The target is a bacterial DUF86 domain-containing protein: MPSRSWQFRIDDIVEAINKIERYTYGIDFASWQNDEKTVDAVIRNLEVIGEASSHLPIEIQEQYEDVPWGMMKGIRNILAHEYFGVDLEIVWKTVKEDLPILKKRLL

The starting binder is a nanobody, numbered sequentially along its chain: QVQLVESGGGLVQPGGSLRLSCAASGFTISSYGMYWVRQAPGKGPEWLSHMSASDGTTKYTDSVKGRFTISRDNAKNTLYLQMNSLKPDDTAVYYCVALKSVLFNQLYWGQGTQVTVSS

The predicted pose of the binder on its target:
Amino acid sequence: MPSRSWQFRIDDIVEAINKIERYTYGIDFASWQNDEKTVDAVIRNLEVIGEASSHLPIEIQEQYEDVPWGMMKGIRNILAHEYFGVDLEIVWKTVKEDLPILKKRLL
Amino acid sequence: QVQLVESGGGLVQPGGSLRLSCAASGFTISSYGMYWVRQAPGKGPEWLSHMSASDGTTKYTDSVKGRFTISRDNAKNTLYLQMNSLKPDDTAVYYCVALKSVLFNQLYWGQGTQVTVSS
Repeated sequence: MPSRSWQFRIDDIVEAINKIERYTYGIDFASWQNDEKTVDAVIRNLEVIGEASSHLPIEIQEQYEDVPWGMMKGIRNILAHEYFGVDLEIVWKTVKEDLPILKKRLL
Repeated sequence: QVQLVESGGGLVQPGGSLRLSCAASGFTISSYGMYWVRQAPGKGPEWLSHMSASDGTTKYTDSVKGRFTISRDNAKNTLYLQMNSLKPDDTAVYYCVALKSVLFNQLYWGQGTQVTVSS
């Protein structure tokens, strides 16, 4: 593949954020946590963010100095917590508080 | 500064009980997911119990269900693990863990407290 694949990783992250924002628009936590399909969709897109982050070259990560790439690689470990599932309130807080900041830093 | 300090470990005979405490400072424990994790010598971490941030819903791994109880005292900002019917296999260092964020993988770990179950 002659094109740079890292641009696809940045695009994947931004698109995953956009999907999560669309899926959670206009609803509250109580409604969201009871909508199993939308809960699963949000979790899947958080995993996409983590996977894409893990494939970026270090020199590209350095171009986005305000993005905590090392921490983002851990998303999969937190979401793959096999014994207890995901703490949905923490996921919701992440979606509402952290994703807008991440998106701004990537644009 | 976020800090988690475990206490209450010690030596106990099989069938005995212990109550572990985890004093938190620098954050409010009812605002985060709280966990108890143990690590026996030569083994990986075992996630034992979870208390949900919002409603305090509790979950347990099968190996401790019915014997261990997670609880919290929000006024003291302290998490507890009541451990009953202890077995030699429960011997481990026990850690209190707080989950702040999924996106940035912000886990805070305490220093651990040793529990030894032996005859």

Every structure and binding outcome here comes from prediction rather than measurement.

Trial 1 changes the binder's CDR3 loop: S to N at position 101, F to Y at position 104 and N to A at position 105. Predicted binding is higher than for the starting design. N101 keeps the hydrogen bond to target D98, and Y104 keeps the ring against target P68, M71, M72 and D98. A105 touches target G74 as well as I78, so a small nonpolar residue may fit this helix better, though no mutation is tested alone. All three carry forward.

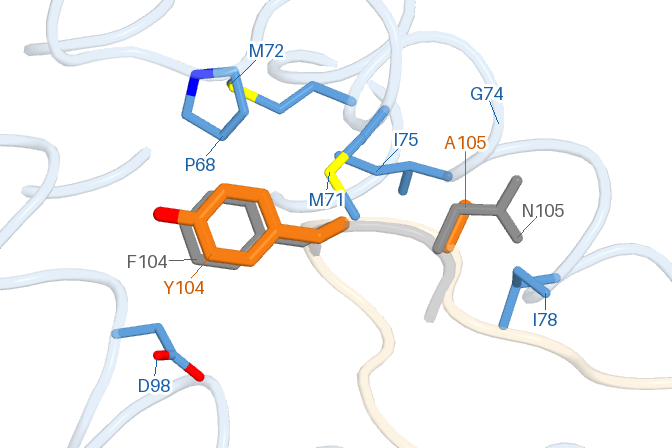
F to Y at position 104 and N to A at position 105 (old side chains gray, new orange), with target M71, G74, I78 and D98 in blue. Only one of the repeated predictions is pictured each time, with dashes for its possible hydrogen bonds; the text goes by what most predictions agree on, which may be fewer bonds.

Trial 2 changes L to F at position 99, and the model suggests much looser binding than for the best design so far. Binder L99 lies against target I78 and I90, whereas the variant cannot be placed reliably. The ring is probably too bulky, and leucine stays.

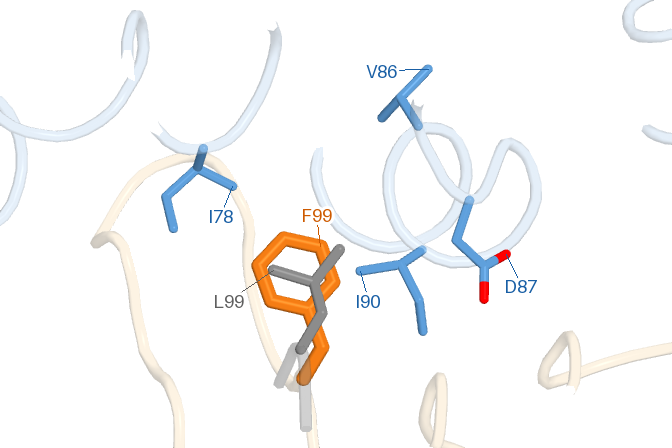
L to F at position 99, with target I78 and I90.

Trial 3 changes Y to D at position 104, and predicted affinity is sharply down. No dependable complex emerges. Aspartate likely fails to cover target P68, M71 and M72 as the ring does, and it brings negative charge toward target D98. Tyrosine stays.

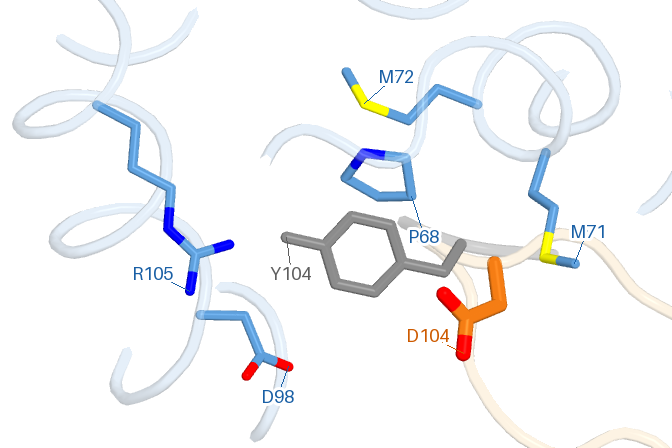
Y to D at position 104, with target P68, M71, M72 and D98.

For trial 4, D to S at position 55 in CDR2, predicted binding is higher. Binder D55 sits close to another negative charge, target E89. Serine hydrogen bonds to that glutamate through both backbone and side chain, apparently replacing repulsion with attraction. S55 carries forward.

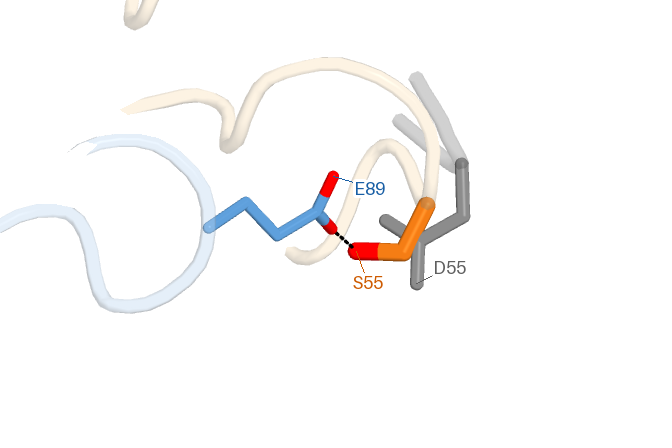
D to S at position 55, with target E89.

Trial 5 changes Q to E at position 106, which leaves modeled binding about the same. Either side chain rests on target M71, suggesting that this CDR3 contact cares little about the added charge. Q106 is retained.

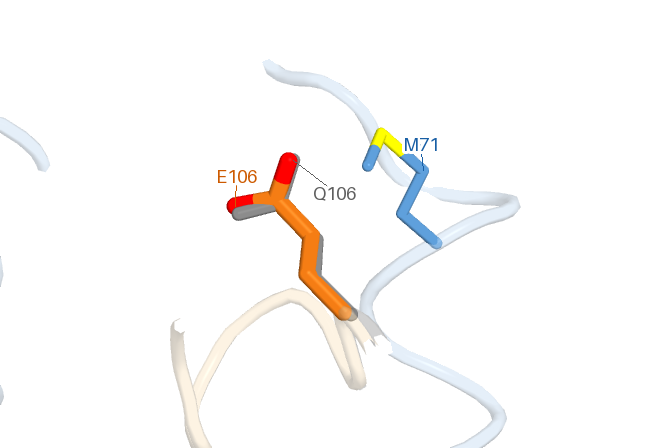
Q to E at position 106, with target M71.

Trial 6 changes L to N at position 103, and predicted affinity drops steeply. Binder L103 nestles among target M72, D98, L99 and L102, while the variant has no trustworthy placement. A short polar amide seems poorly suited to this mostly hydrophobic pocket, so leucine remains.

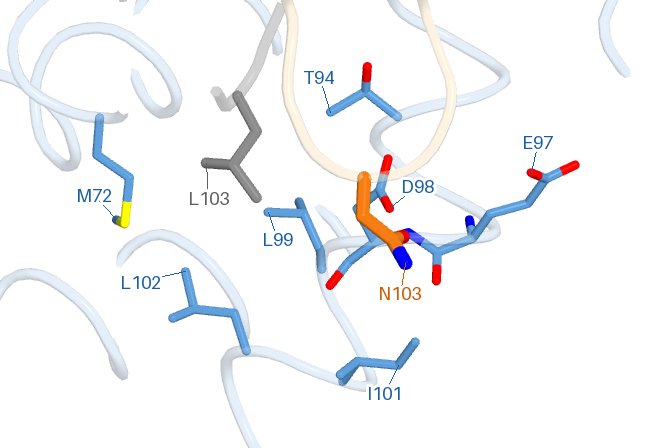
L to N at position 103, overlaid on the earlier pose, with target M72, L99 and L102.

For trial 7, N to K at position 101, predicted binding is far lower. Binder N101 hydrogen bonds to target D98, and although lysine could in principle pair with that acid, the model finds no convincing complex. The longer side chain may not fit. N101 stays.

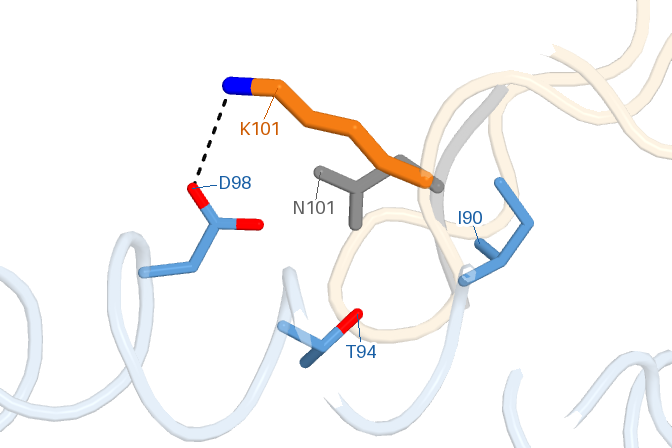
N to K at position 101, with target I90, T94 and D98.

Trial 8 combines A to Y at position 53 with L to F at position 99, and the model suggests greatly loosened binding. Binder A53 ordinarily meets target D87 and E89, and binder L99 meets target I78 and I90, but the variant's contacts are uncertain. F99 is already damaging alone, so little can be concluded about Y53. Neither is kept.

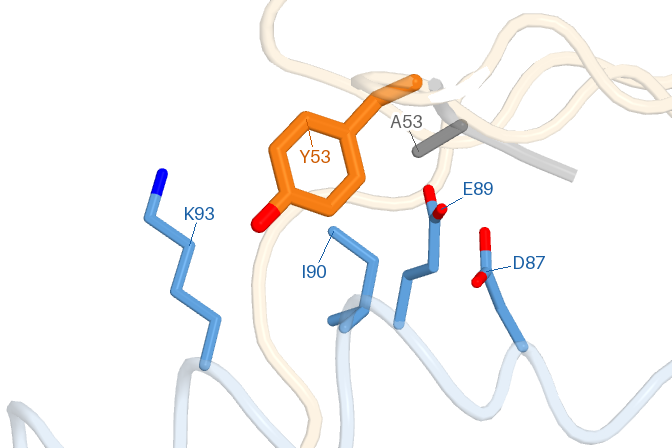
A to Y at position 53, with target D87, E89, I90 and K93.

Trial 9 changes S to D at position 31, S to G at position 52 and Y to D at position 104. Predicted affinity is far down. D31 gains a backbone hydrogen bond to target K93 and position 52 remains marginal, but D104 only grazes target M71. Hydrogen bonds from binder S54 to target E89 and binder N101 to target D98 also disappear. Trial 3 makes D104 the likely culprit, and the set is discarded.

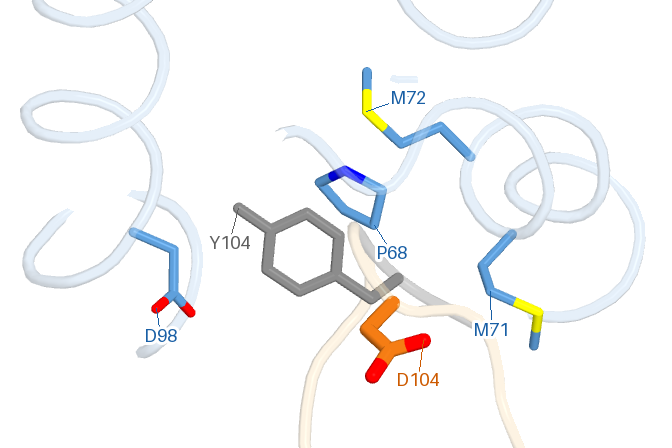
Y to D at position 104, with target P68, M71, M72 and D98.

For trial 10, A to L at position 53, S to T at position 55 and L to F at position 107, predicted binding is steady. L53 trades a backbone hydrogen bond to target D87 for added packing on I90 and K93. T55 preserves the bonds to target E89, and F107 still meets target I78. Gains and losses may cancel, and none of the three is adopted.

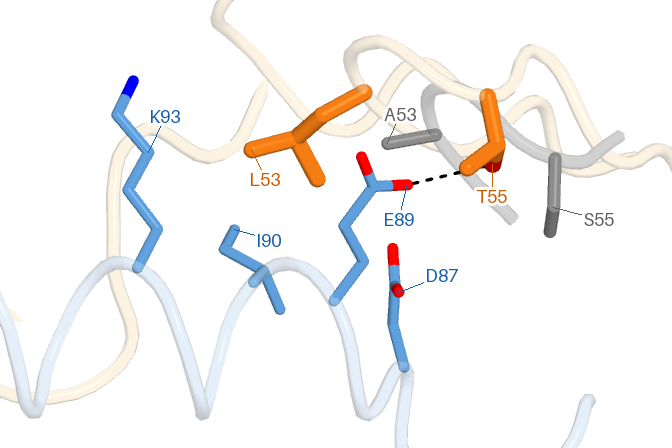
A to L at position 53 and S to T at position 55, with target D87, E89, I90 and K93.

Trial 11 changes G to R at position 33 and S to P at position 52, which loosens modeled binding severely. Both original residues only skim the target around D87, so lost contacts do not explain why no reliable complex forms. Arginine may crowd the interface, or proline may distort CDR2. Both are dropped.

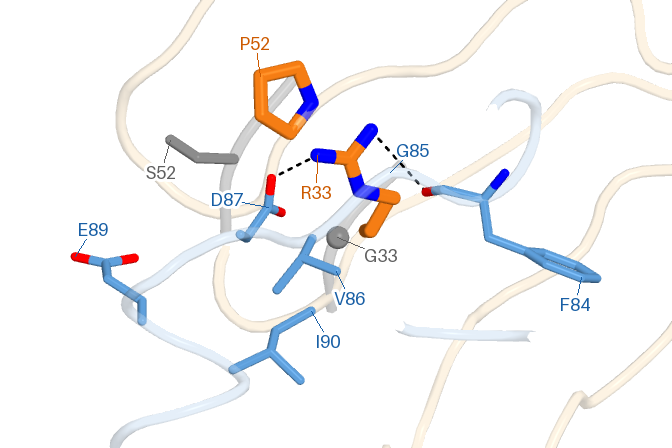
G to R at position 33 and S to P at position 52, with target D87, E89 and I90.

Trial 12 changes N to H at position 101 and Y to V at position 104, and predicted affinity falls sharply. The variant lacks a credible placement. It may lose the hydrogen bond to target D98, the broad coverage around target M71, or both. Neither mutation is kept.

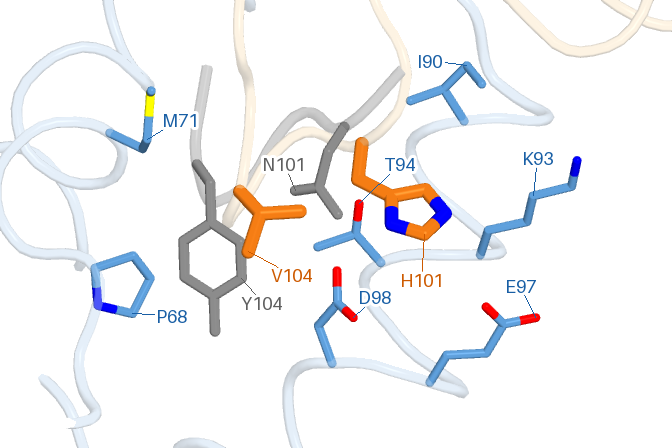
N to H at position 101 and Y to V at position 104, with target P68, M71 and D98.

For trial 13, S to F at position 54 and K to G at position 100, predicted binding is higher. F54 gives up serine's hydrogen bonds to target E89 and instead lies against E89 and K93, whose methylene groups can support a ring. Position 100 has little contact before or after, though glycine might let CDR3 settle differently. The credit cannot be divided, and both carry forward.

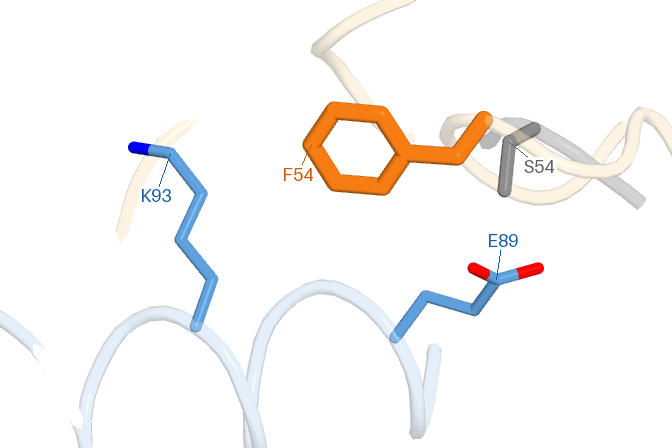
S to F at position 54, with target E89 and K93.

Trial 14 changes L to Q at position 103, and the model suggests far weaker binding than for the best design so far. Without leucine against target M72, L99 and L102, the binder again has no reliable placement. A second amide faring poorly strengthens the inference that this pocket needs a hydrophobic residue. L103 stays.

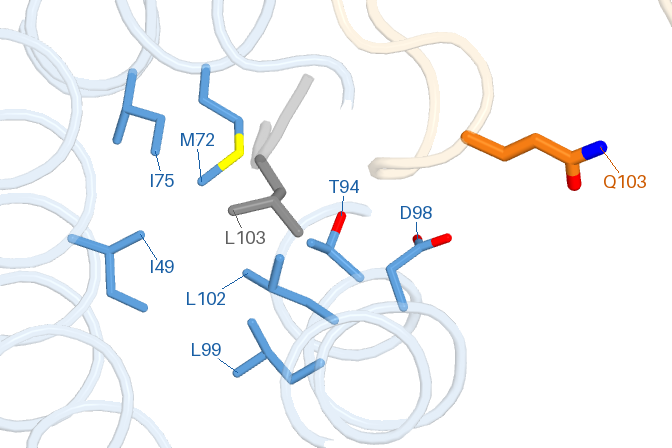
L to Q at position 103, overlaid on the earlier pose, with target M72, L99 and L102.

Trial 15 changes V to T at position 102 and Y to Q at position 104, and predicted affinity is down by a wide margin. T102 adds a hydrogen bond to target T94 but loses packing on I78, L79 and T94. Q104 reaches target P68 and M71 but no longer M72 or D98. One new bond apparently cannot repay so much lost packing, and both mutations are dropped.

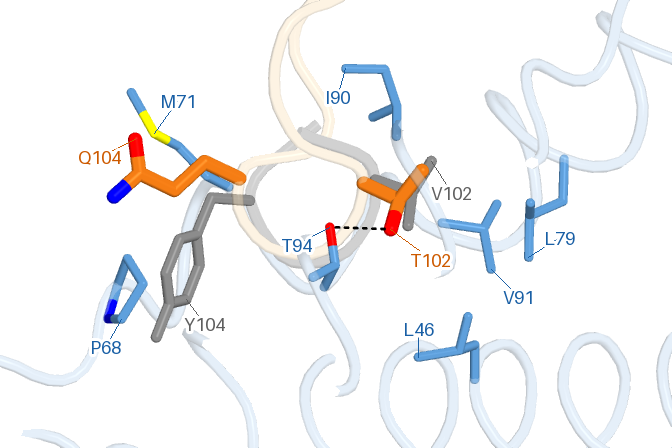
V to T at position 102 and Y to Q at position 104, with target P68, M71, V91 and T94.

For trial 16, L to V at position 99, predicted binding is lower. Valine scarcely reaches target I78 and I90, which leucine packs against. Together with the larger loss for phenylalanine, this suggests that size matters here as well as hydrophobicity. Leucine remains.

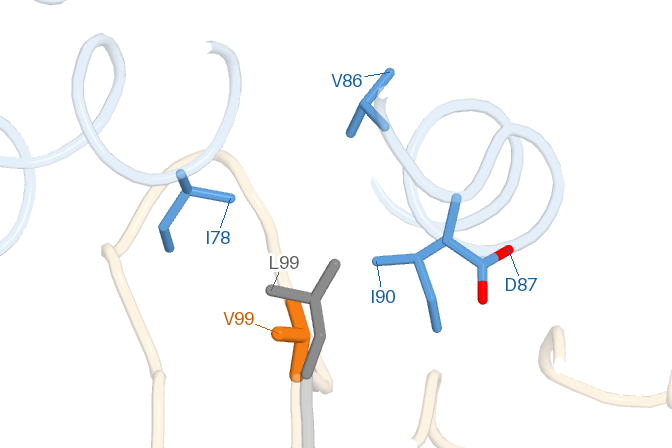
L to V at position 99, with target I78 and I90.

Trial 17 changes N to R at position 101, and the modeled complex suggests looser binding. Arginine turns the hydrogen bond with target D98 into a salt bridge. However, binder L99 loses target I90, binder L103 loses target L99, and binder K59 loses its bond to target F84. As with lysine, length may disturb the surrounding fit, so N101 stays.

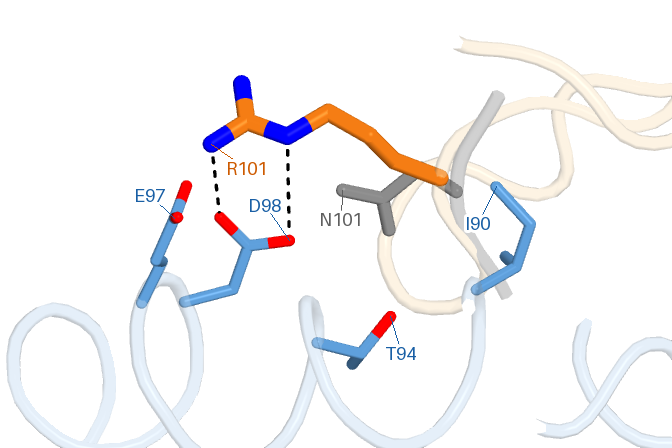
N to R at position 101, with target T94, E97 and D98.

Trial 18 changes S to L at position 31, A to W at position 53 and V to L at position 102. Predicted affinity plunges, leaving no dependable complex. Binder V102 is already surrounded by target I78, L79, V91 and T94, so leucine may overfill that site, but the other two enlargements near target I90 could also be responsible. None is kept.

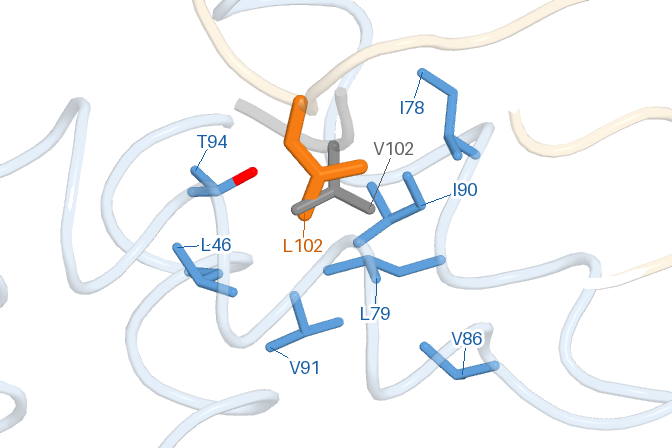
V to L at position 102, with target I78, L79, V91 and T94.

For trial 19, Y to F at position 32, K to D at position 59 and Y to H at position 104, predicted binding is essentially steady. Position 32 stays peripheral, and D59 still touches target F84 but loses the bond to its backbone. H104 covers only target P68 and M71, while binder L103 gains a backbone hydrogen bond with target M72, perhaps compensating. The best design so far is unchanged.

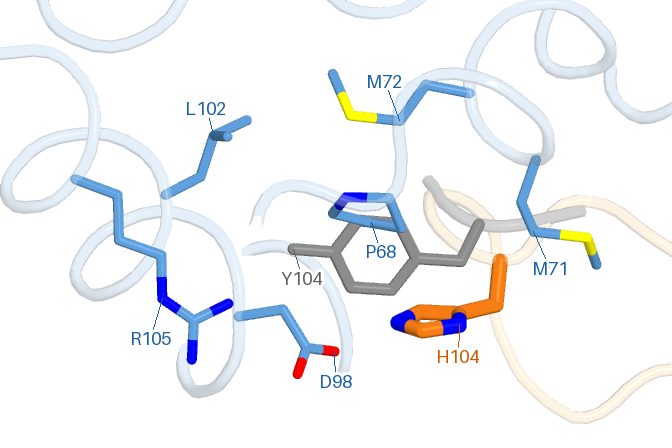
Y to H at position 104, with target P68, M71, M72 and D98.

The best design overall carries the mutations from trials 1, 4 and 13: QVQLVESGGGLVQPGGSLRLSCAASGFTISSYGMYWVRQAPGKGPEWLSHMSAFSGTTKYTDSVKGRFTISRDNAKNTLYLQMNSLKPDDTAVYYCVALGNVLYAQLYWGQGTQVTVSS

It is predicted to bind far better than the starting nanobody, with moderate confidence in its modeled interface.

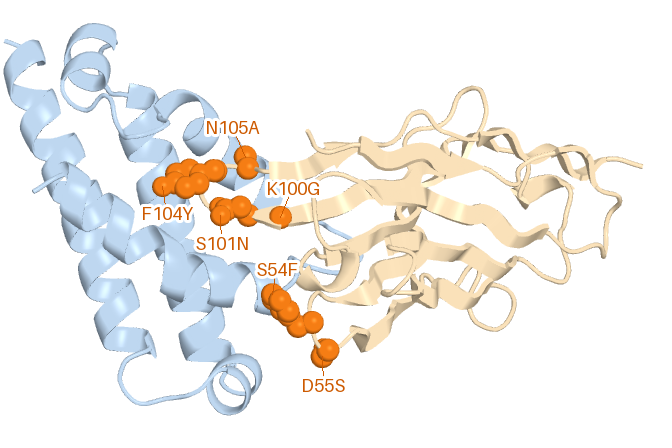
The final complex, with the target pale blue, the binder pale orange and the mutated side chains as orange spheres.

The predictions favor a binder whose CDR3 fits hydrophobic side chains closely against the target's helices. Binder position 99 does best with leucine against target I78 and I90, and position 103 with leucine among target M72, L99 and L102. Valine appears to suit binder position 102, although its alternatives are tested only in combinations. Position 104 favors an aromatic ring over target P68 and M71, and position 101 a compact hydrogen-bonding residue facing target D98. Binder A105 and L107 add packing on target I78.

In CDR2, the predictions favor a small neutral hydroxyl at position 55 beside target E89, and they accommodate phenylalanine at position 54, at least alongside G100. Binder W47 and H50 meet the target loop around F84, but are never varied.

The changes to avoid, according to the predictions, are aspartate near target E89 or D98, polar amides at binder position 103, a ring or a shorter branch at position 99, and long basic residues at position 101, even when they offer a salt bridge.